# Reshaping a minibinder for L-rhamnose mutarotase

The target is L-rhamnose mutarotase from *Bacteroides thetaiotaomicron*: MKREAFKMYLKPGYEAEYEKRHAAIWPELKALLSKNGVSDYSIYWDKETNILFAFQKTEGEGGSQDLGNTEIVQKWWDYMADIMEVNPDNSPVSIPLPEVFHMD

The starting binder has 93 residues: SNPLADLYVRLYAKQPTTRAEIDRFFDDIIARIKKEGRPGSAEAVREIEELRKKNLPFLQASQRVAEILKRNGLVTLADFRAAMAKNPRPAPG

Here is the predicted structure of the unmutated complex.
């Protein structure tokens, strides 16, 4: 079980829409994430900066990293691209954050 | 595969931050567009030269360049996806 953290960037004014879309997260996307070992996935919004801080646990090596080549994830990216800062393939701009402390 | 998309992704991955680094990003992209000389190249170069005058932060500048490349028929979304598939990506946001 590996802990991962990363930050993403929300476009200004879209915090309620971001929350609304995740409250209605596609069941197929949720199932894919769970099937591929992603758990404890939380996203926090920093109002001052509009940065989204994401935390998750992943099982095994390369689990969530392979998901970006799936059709359902690419459709989710296309759906979210209007309210987030994105890369040229519509994946969210995402900066990994190194873990500097952990306590069980 | 699209060599222009591959170059863009390689340069994007460096995450330029200084003015000099961002200028090199523009220079390299423009040079490749001119070298390839495909239909839409002249307009794409013109649009990118106008863009660089705005001195935008890299994230905004790179997003605008990608849009210019797509709009002028030089790179498709599928081309960018293929170029980026070579790197690990996080779970969907």

The binder's helices rest against an exposed target loop that includes E85, N87, P88 and D89. Its C-terminal tail reaches into a largely aromatic and aliphatic pocket around target Y18, H22, L33 and Y41. Every structure and binding effect described here is a computed prediction, not a measurement.

## 1. Q60E + L77K + M84F

Q60E + L77K + M84F is predicted to leave binding about the same. Binder K77 adds a salt bridge to target D78, F84 extends its packing to target P88, and binder position 60 still makes no steady contact. Losses elsewhere may offset the gains. The starting sequence remains the working design.

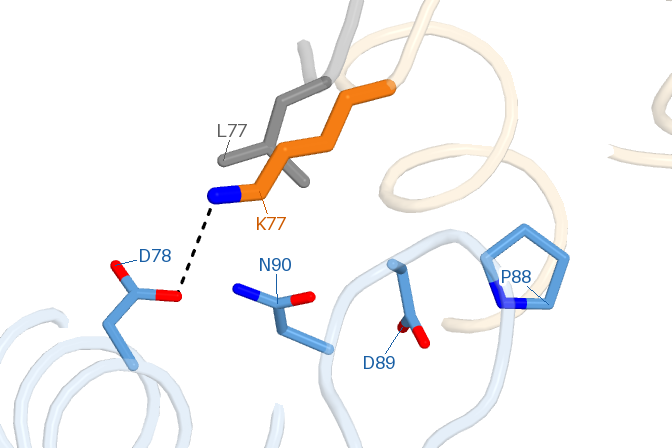
L77K beside target D78, D89 and N90, with the old side chain gray, the new one orange and target residues blue. Each close-up shows one of several predicted models, with close polar atoms joined by dashes; the text goes by what most predictions agree on, which may be fewer bonds.

## 2. L77K + P92A + G93L

With L77K + P92A + G93L, the modelled interface improves. The binder's terminal glycine offers only backbone hydrogen bonds. Leucine bonds through its backbone to target H22, Y41 and W76 and also lays a hydrophobic side chain against L29, Y41 and W76. Binder position 92 moves from target L33 and V73 to F6 and W77, and binder K77 again pairs with target D78.

L77K also appears in the neutral design 1, so the tail is the likelier source of the gain. All three replacements enter the working design.

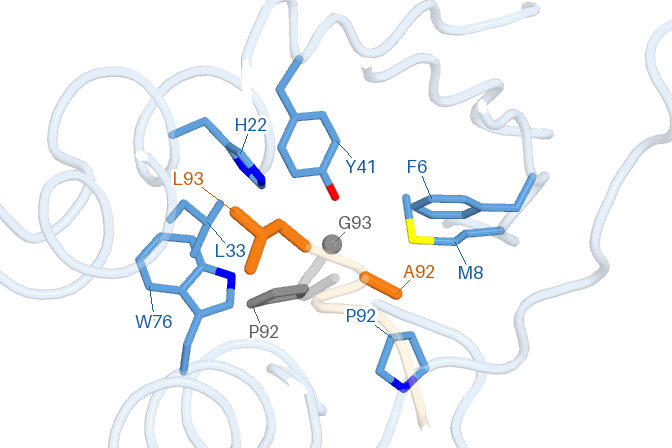
G93L and P92A among target F6, H22, L33, Y41 and W76.

## 3. Y12L + L59Y

Y12L + L59Y is predicted to strengthen binding. On binder helix 4, L59 touches only target V93, whereas the larger tyrosine also reaches Y9 and E85. On helix 1, Y12L gives up a hydrogen bond to target N87. The broader packing plausibly outweighs that loss, and both replacements are carried forward.

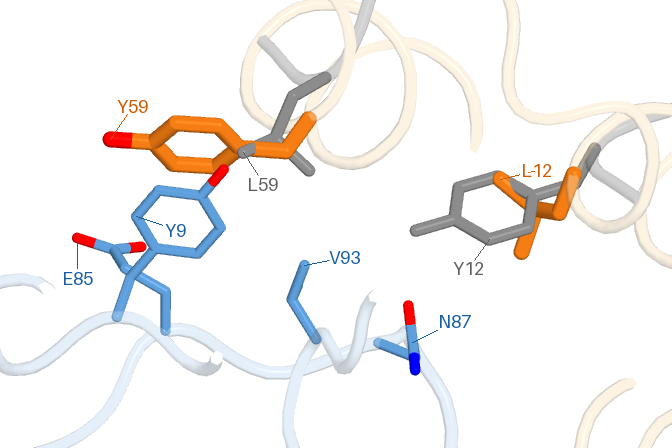
L59Y and Y12L with target Y9, E85, N87 and V93.

## 4. M84A + A85Y

The helix 5 pair M84A + A85Y is predicted to be harmless, with no clear benefit. Shortening binder M84 removes packing against target N87, while binder Y85 adds packing against target N69. These may cancel, and neither is kept.

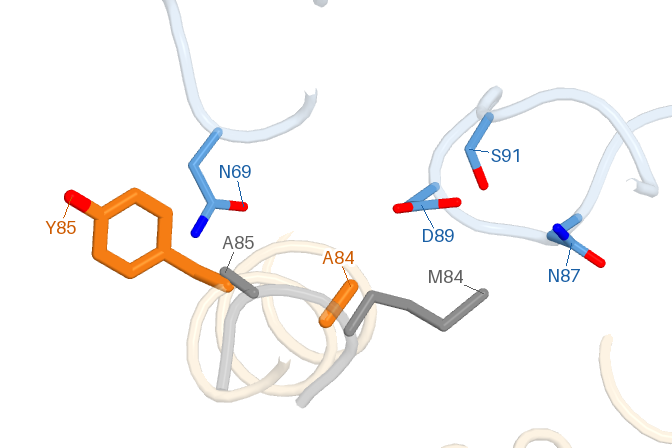
M84A and A85Y near target N69, N87 and D89.

## 5. A92P + L93V

The modelled interface deteriorates with A92P + L93V. Proline preserves the contacts of binder A92. Valine adds contact with target L33 but loses a backbone hydrogen bond to Y18, which binder L93 makes in the current working design. Branching close to the backbone may seat the terminus less well. The pair is dropped.

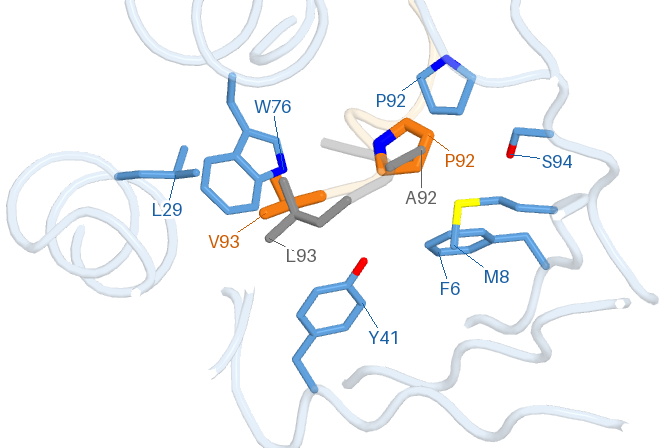
L93V and A92P with target F6, L29, Y41 and W76.

## 6. P90H + L93V

P90H + L93V is predicted to weaken binding. Binder P90 only grazes the target, whereas histidine packs against target Q65 and forms a backbone hydrogen bond with it. Binder V93 again lacks the bond to target Y18. As the replacement shared with design 5, valine is the likelier liability. The working design stands.

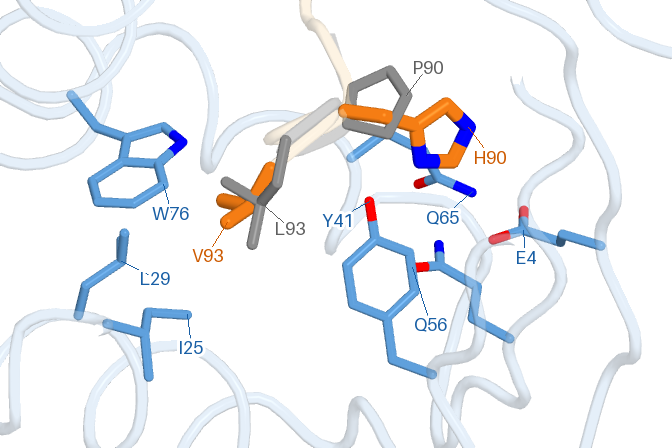
L93V and P90H with target E4, Y41, Q65 and W76.

## 7. Q15N + P90H

Q15N + P90H is predicted to be helpful. Binder H90 packs against and hydrogen-bonds to target E4 and Q65, polar partners that suit its imidazole ring. Binder position 15 makes only glancing contact before and after, which points to histidine without isolating it. Both join the working design.

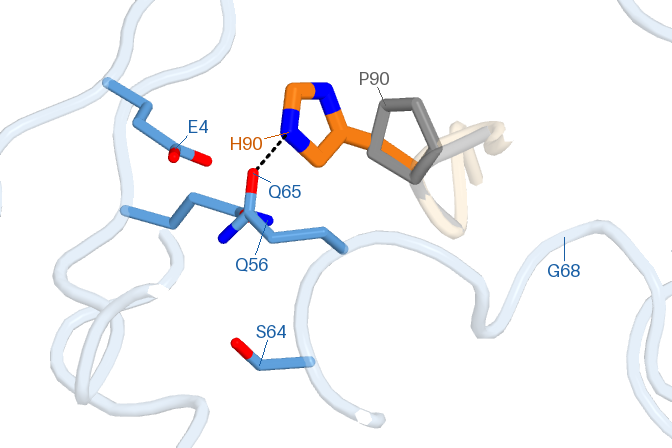
P90H near target E4, S64, Q65 and G68.

## 8. R81N + A91L + A92F

With R81N + A91L + A92F, the modelled interface deteriorates sharply. The enlarged tail residues touch more of the target: L91 adds target L29 and L67, and F92 adds target M8 and S94. However, binder R89 loses its backbone bond to target Q65, and binder N81 scarcely reaches target D89, where arginine packs. Extra bulk may displace the neighbouring tail. None is kept.

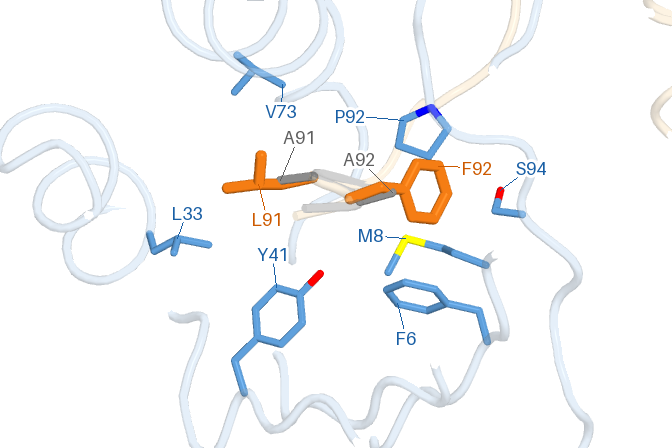
A91L and A92F among target F6, M8, L33, V73 and S94.

## 9. Y59W + M84Y + L93S

Y59W + M84Y + L93S is predicted to weaken binding greatly. Binder W59 adds packing on target V93 and I95, and binder Y84 trades target N87 for P88. Serine hydrogen-bonds to target Y41 but loses all of leucine's packing. An underfilled pocket is a plausible cause, and the working design is unchanged.

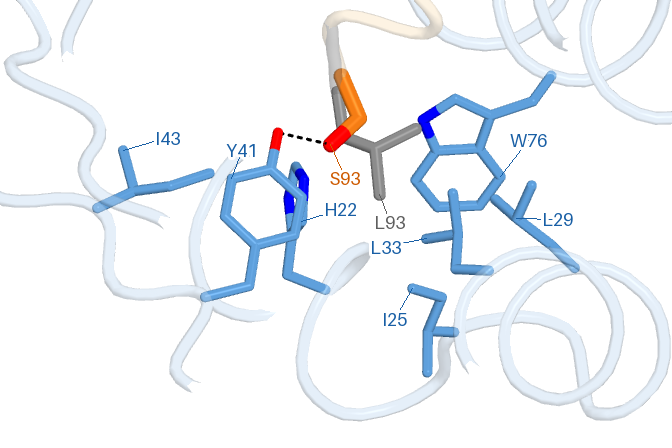
L93S among target H22, L29, Y41 and W76.

## 10. K77T + L93Q

K77T + L93Q is predicted to be very harmful. Binder Q93 still touches target Y41 and W76, but loses L29 and brings an amide into hydrophobic surroundings. Binder T77 packs on target D89 and N90, where lysine now makes little contact, while binder Y59 and Q63 lose contacts with target E85. Either region could contribute, and the pair is discarded.

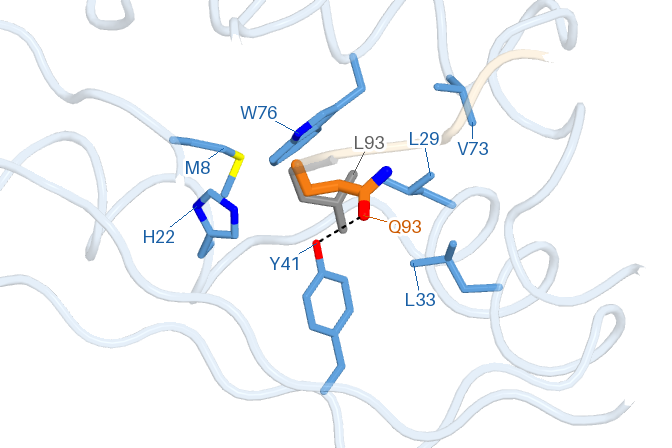
L93Q with target H22, L29, Y41 and W76.

## 11. L12H + A66V + K77S

Predicted binding weakens drastically with L12H + A66V + K77S. In the working design, which stays as it is, binder A66 sits against target P88 while binder L12 and K77 are peripheral. Valine might crowd that proline, but the variant cannot be placed reliably on the target, so no new contacts explain the result.

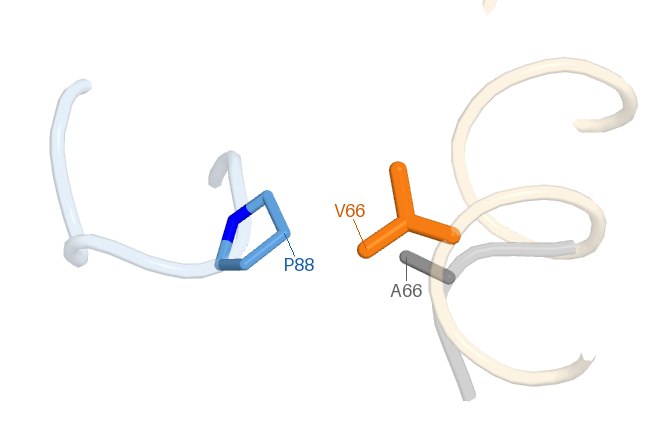
A66V beside target P88.

## 12. F80I + L93N

The modelled interface deteriorates severely with F80I + L93N. Binder I80 retains phenylalanine's contact with target P88. Asparagine, like glutamine, hydrogen-bonds to target Y41 but misses L29, again suggesting that a polar bond cannot replace leucine's fit. Neither is adopted.

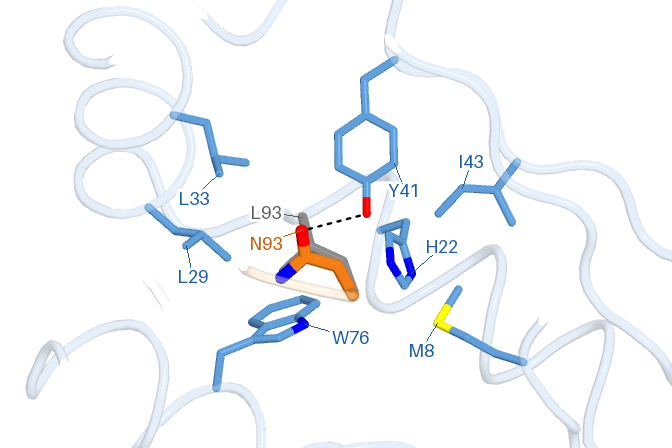
L93N among target H22, L29, Y41 and W76.

## 13. Y59I + A92W

Y59I + A92W is predicted to be harmful. Binder I59 keeps target Y9 and E85 and adds V93, while binder W92 spreads onto target W77, S91 and S94. Meanwhile, binder N87 and R89 lose hydrogen bonds to target N69. As in design 8, bulk may gain local contact at the expense of the preceding tail. The pair is set aside.

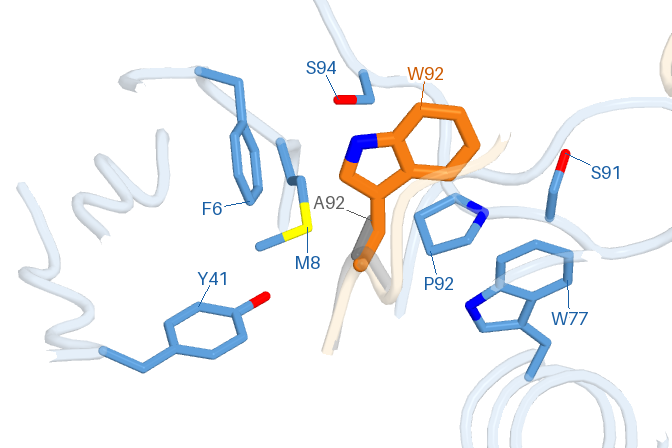
A92W with target F6, W77, S91, P92 and S94.

## 14. H90Y + L93I

H90Y + L93I is predicted to weaken binding substantially. Binder Y90 packs on target E4, F6 and P96 but lacks histidine's hydrogen bonds to E4 and Q65. Isoleucine, branched like valine, gains target L33 and loses the bond to Y18. Both may be costly, and neither is carried forward.

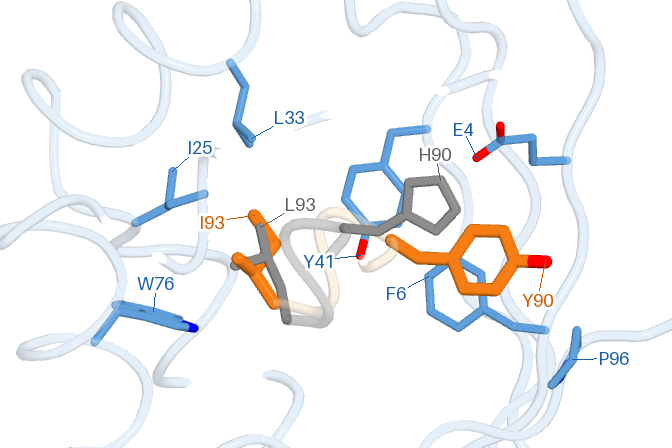
L93I and H90Y with target E4, F6, L33, Y41 and W76.

## 15. K70I + A91Y + A92I

With K70I + A91Y + A92I, the modelled interface deteriorates greatly. The binder shifts: its position 91 leaves target L33, Y41 and V73 for K2 and E4, and its position 92 loses target F6 and W77. Binder position 70 loses only a faint contact. Tyrosine may be too large for alanine's niche. The working design is retained.

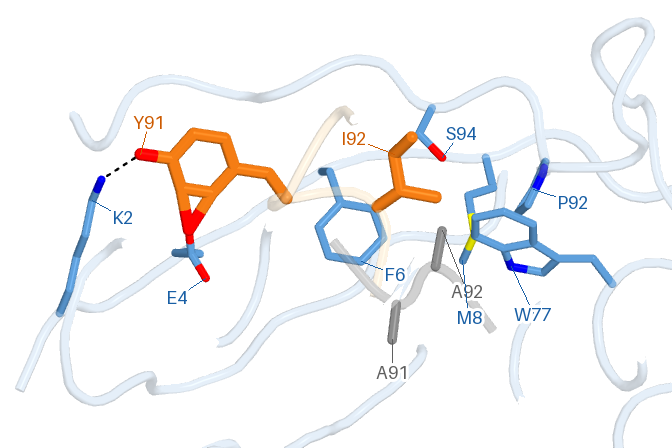
A92I and A91Y with target K2, E4, F6, W77 and S94.

## 16. Y8F + L93V

Y8F + L93V is predicted to be strongly harmful. Binder F8 packs on target P88 as tyrosine does, while valine again misses the bond to target Y18. The tail also loses a backbone bond to target L67. These contacts do not clearly explain why the drop exceeds those in designs 5 and 6. Neither replacement is kept.

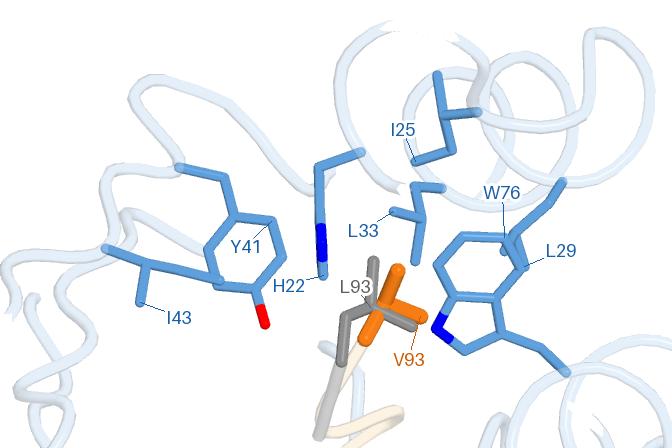
L93V among target H22, L29, L33, Y41 and W76.

## What this target wants

Design 7 is the best overall, carrying Y12L + Q15N + L59Y + L77K + P90H + P92A + G93L. It is predicted to bind far better than the start, with moderate confidence in the modelled interface.

Its sequence is: SNPLADLYVRLLAKNPTTRAEIDRFFDDIIARIKKEGRPGSAEAVREIEELRKKNLPFYQASQRVAEILKRNGLVTKADFRAAMAKNPRHAAL

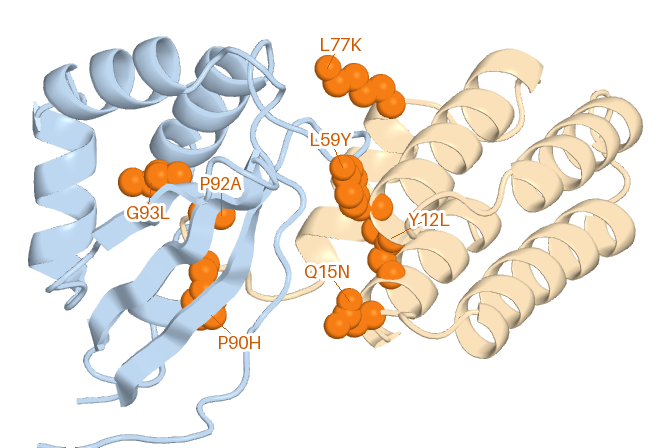
The final complex, with the target pale blue, the binder pale orange and side chains that differ from the start as orange spheres.

The predictions favor a closely fitted tail, although replacements always come in groups, so individual preferences are inferences. Binder position 93 suits leucine, packed against target L29, Y41 and W76. Binder positions 91 and 92 suit small alanines, with backbone bonds to target Y41 and W77. Binder position 90 suits histidine, which hydrogen-bonds to target E4 and Q65. The unchanged binder R89 anchors the tail through backbone bonds and a salt bridge to target D89.

On the helices, the favored design sets tyrosine at binder position 59 against target Y9 and E85, and polar Q63 against target E85 and V86. Binder Y8, A66 and F80 provide nonpolar surfaces around target P88.

The predictions disfavor polar or β-branched residues at binder position 93 and bulky ones at 91 and 92, where added packing repeatedly comes with lost hydrogen bonds along the tail.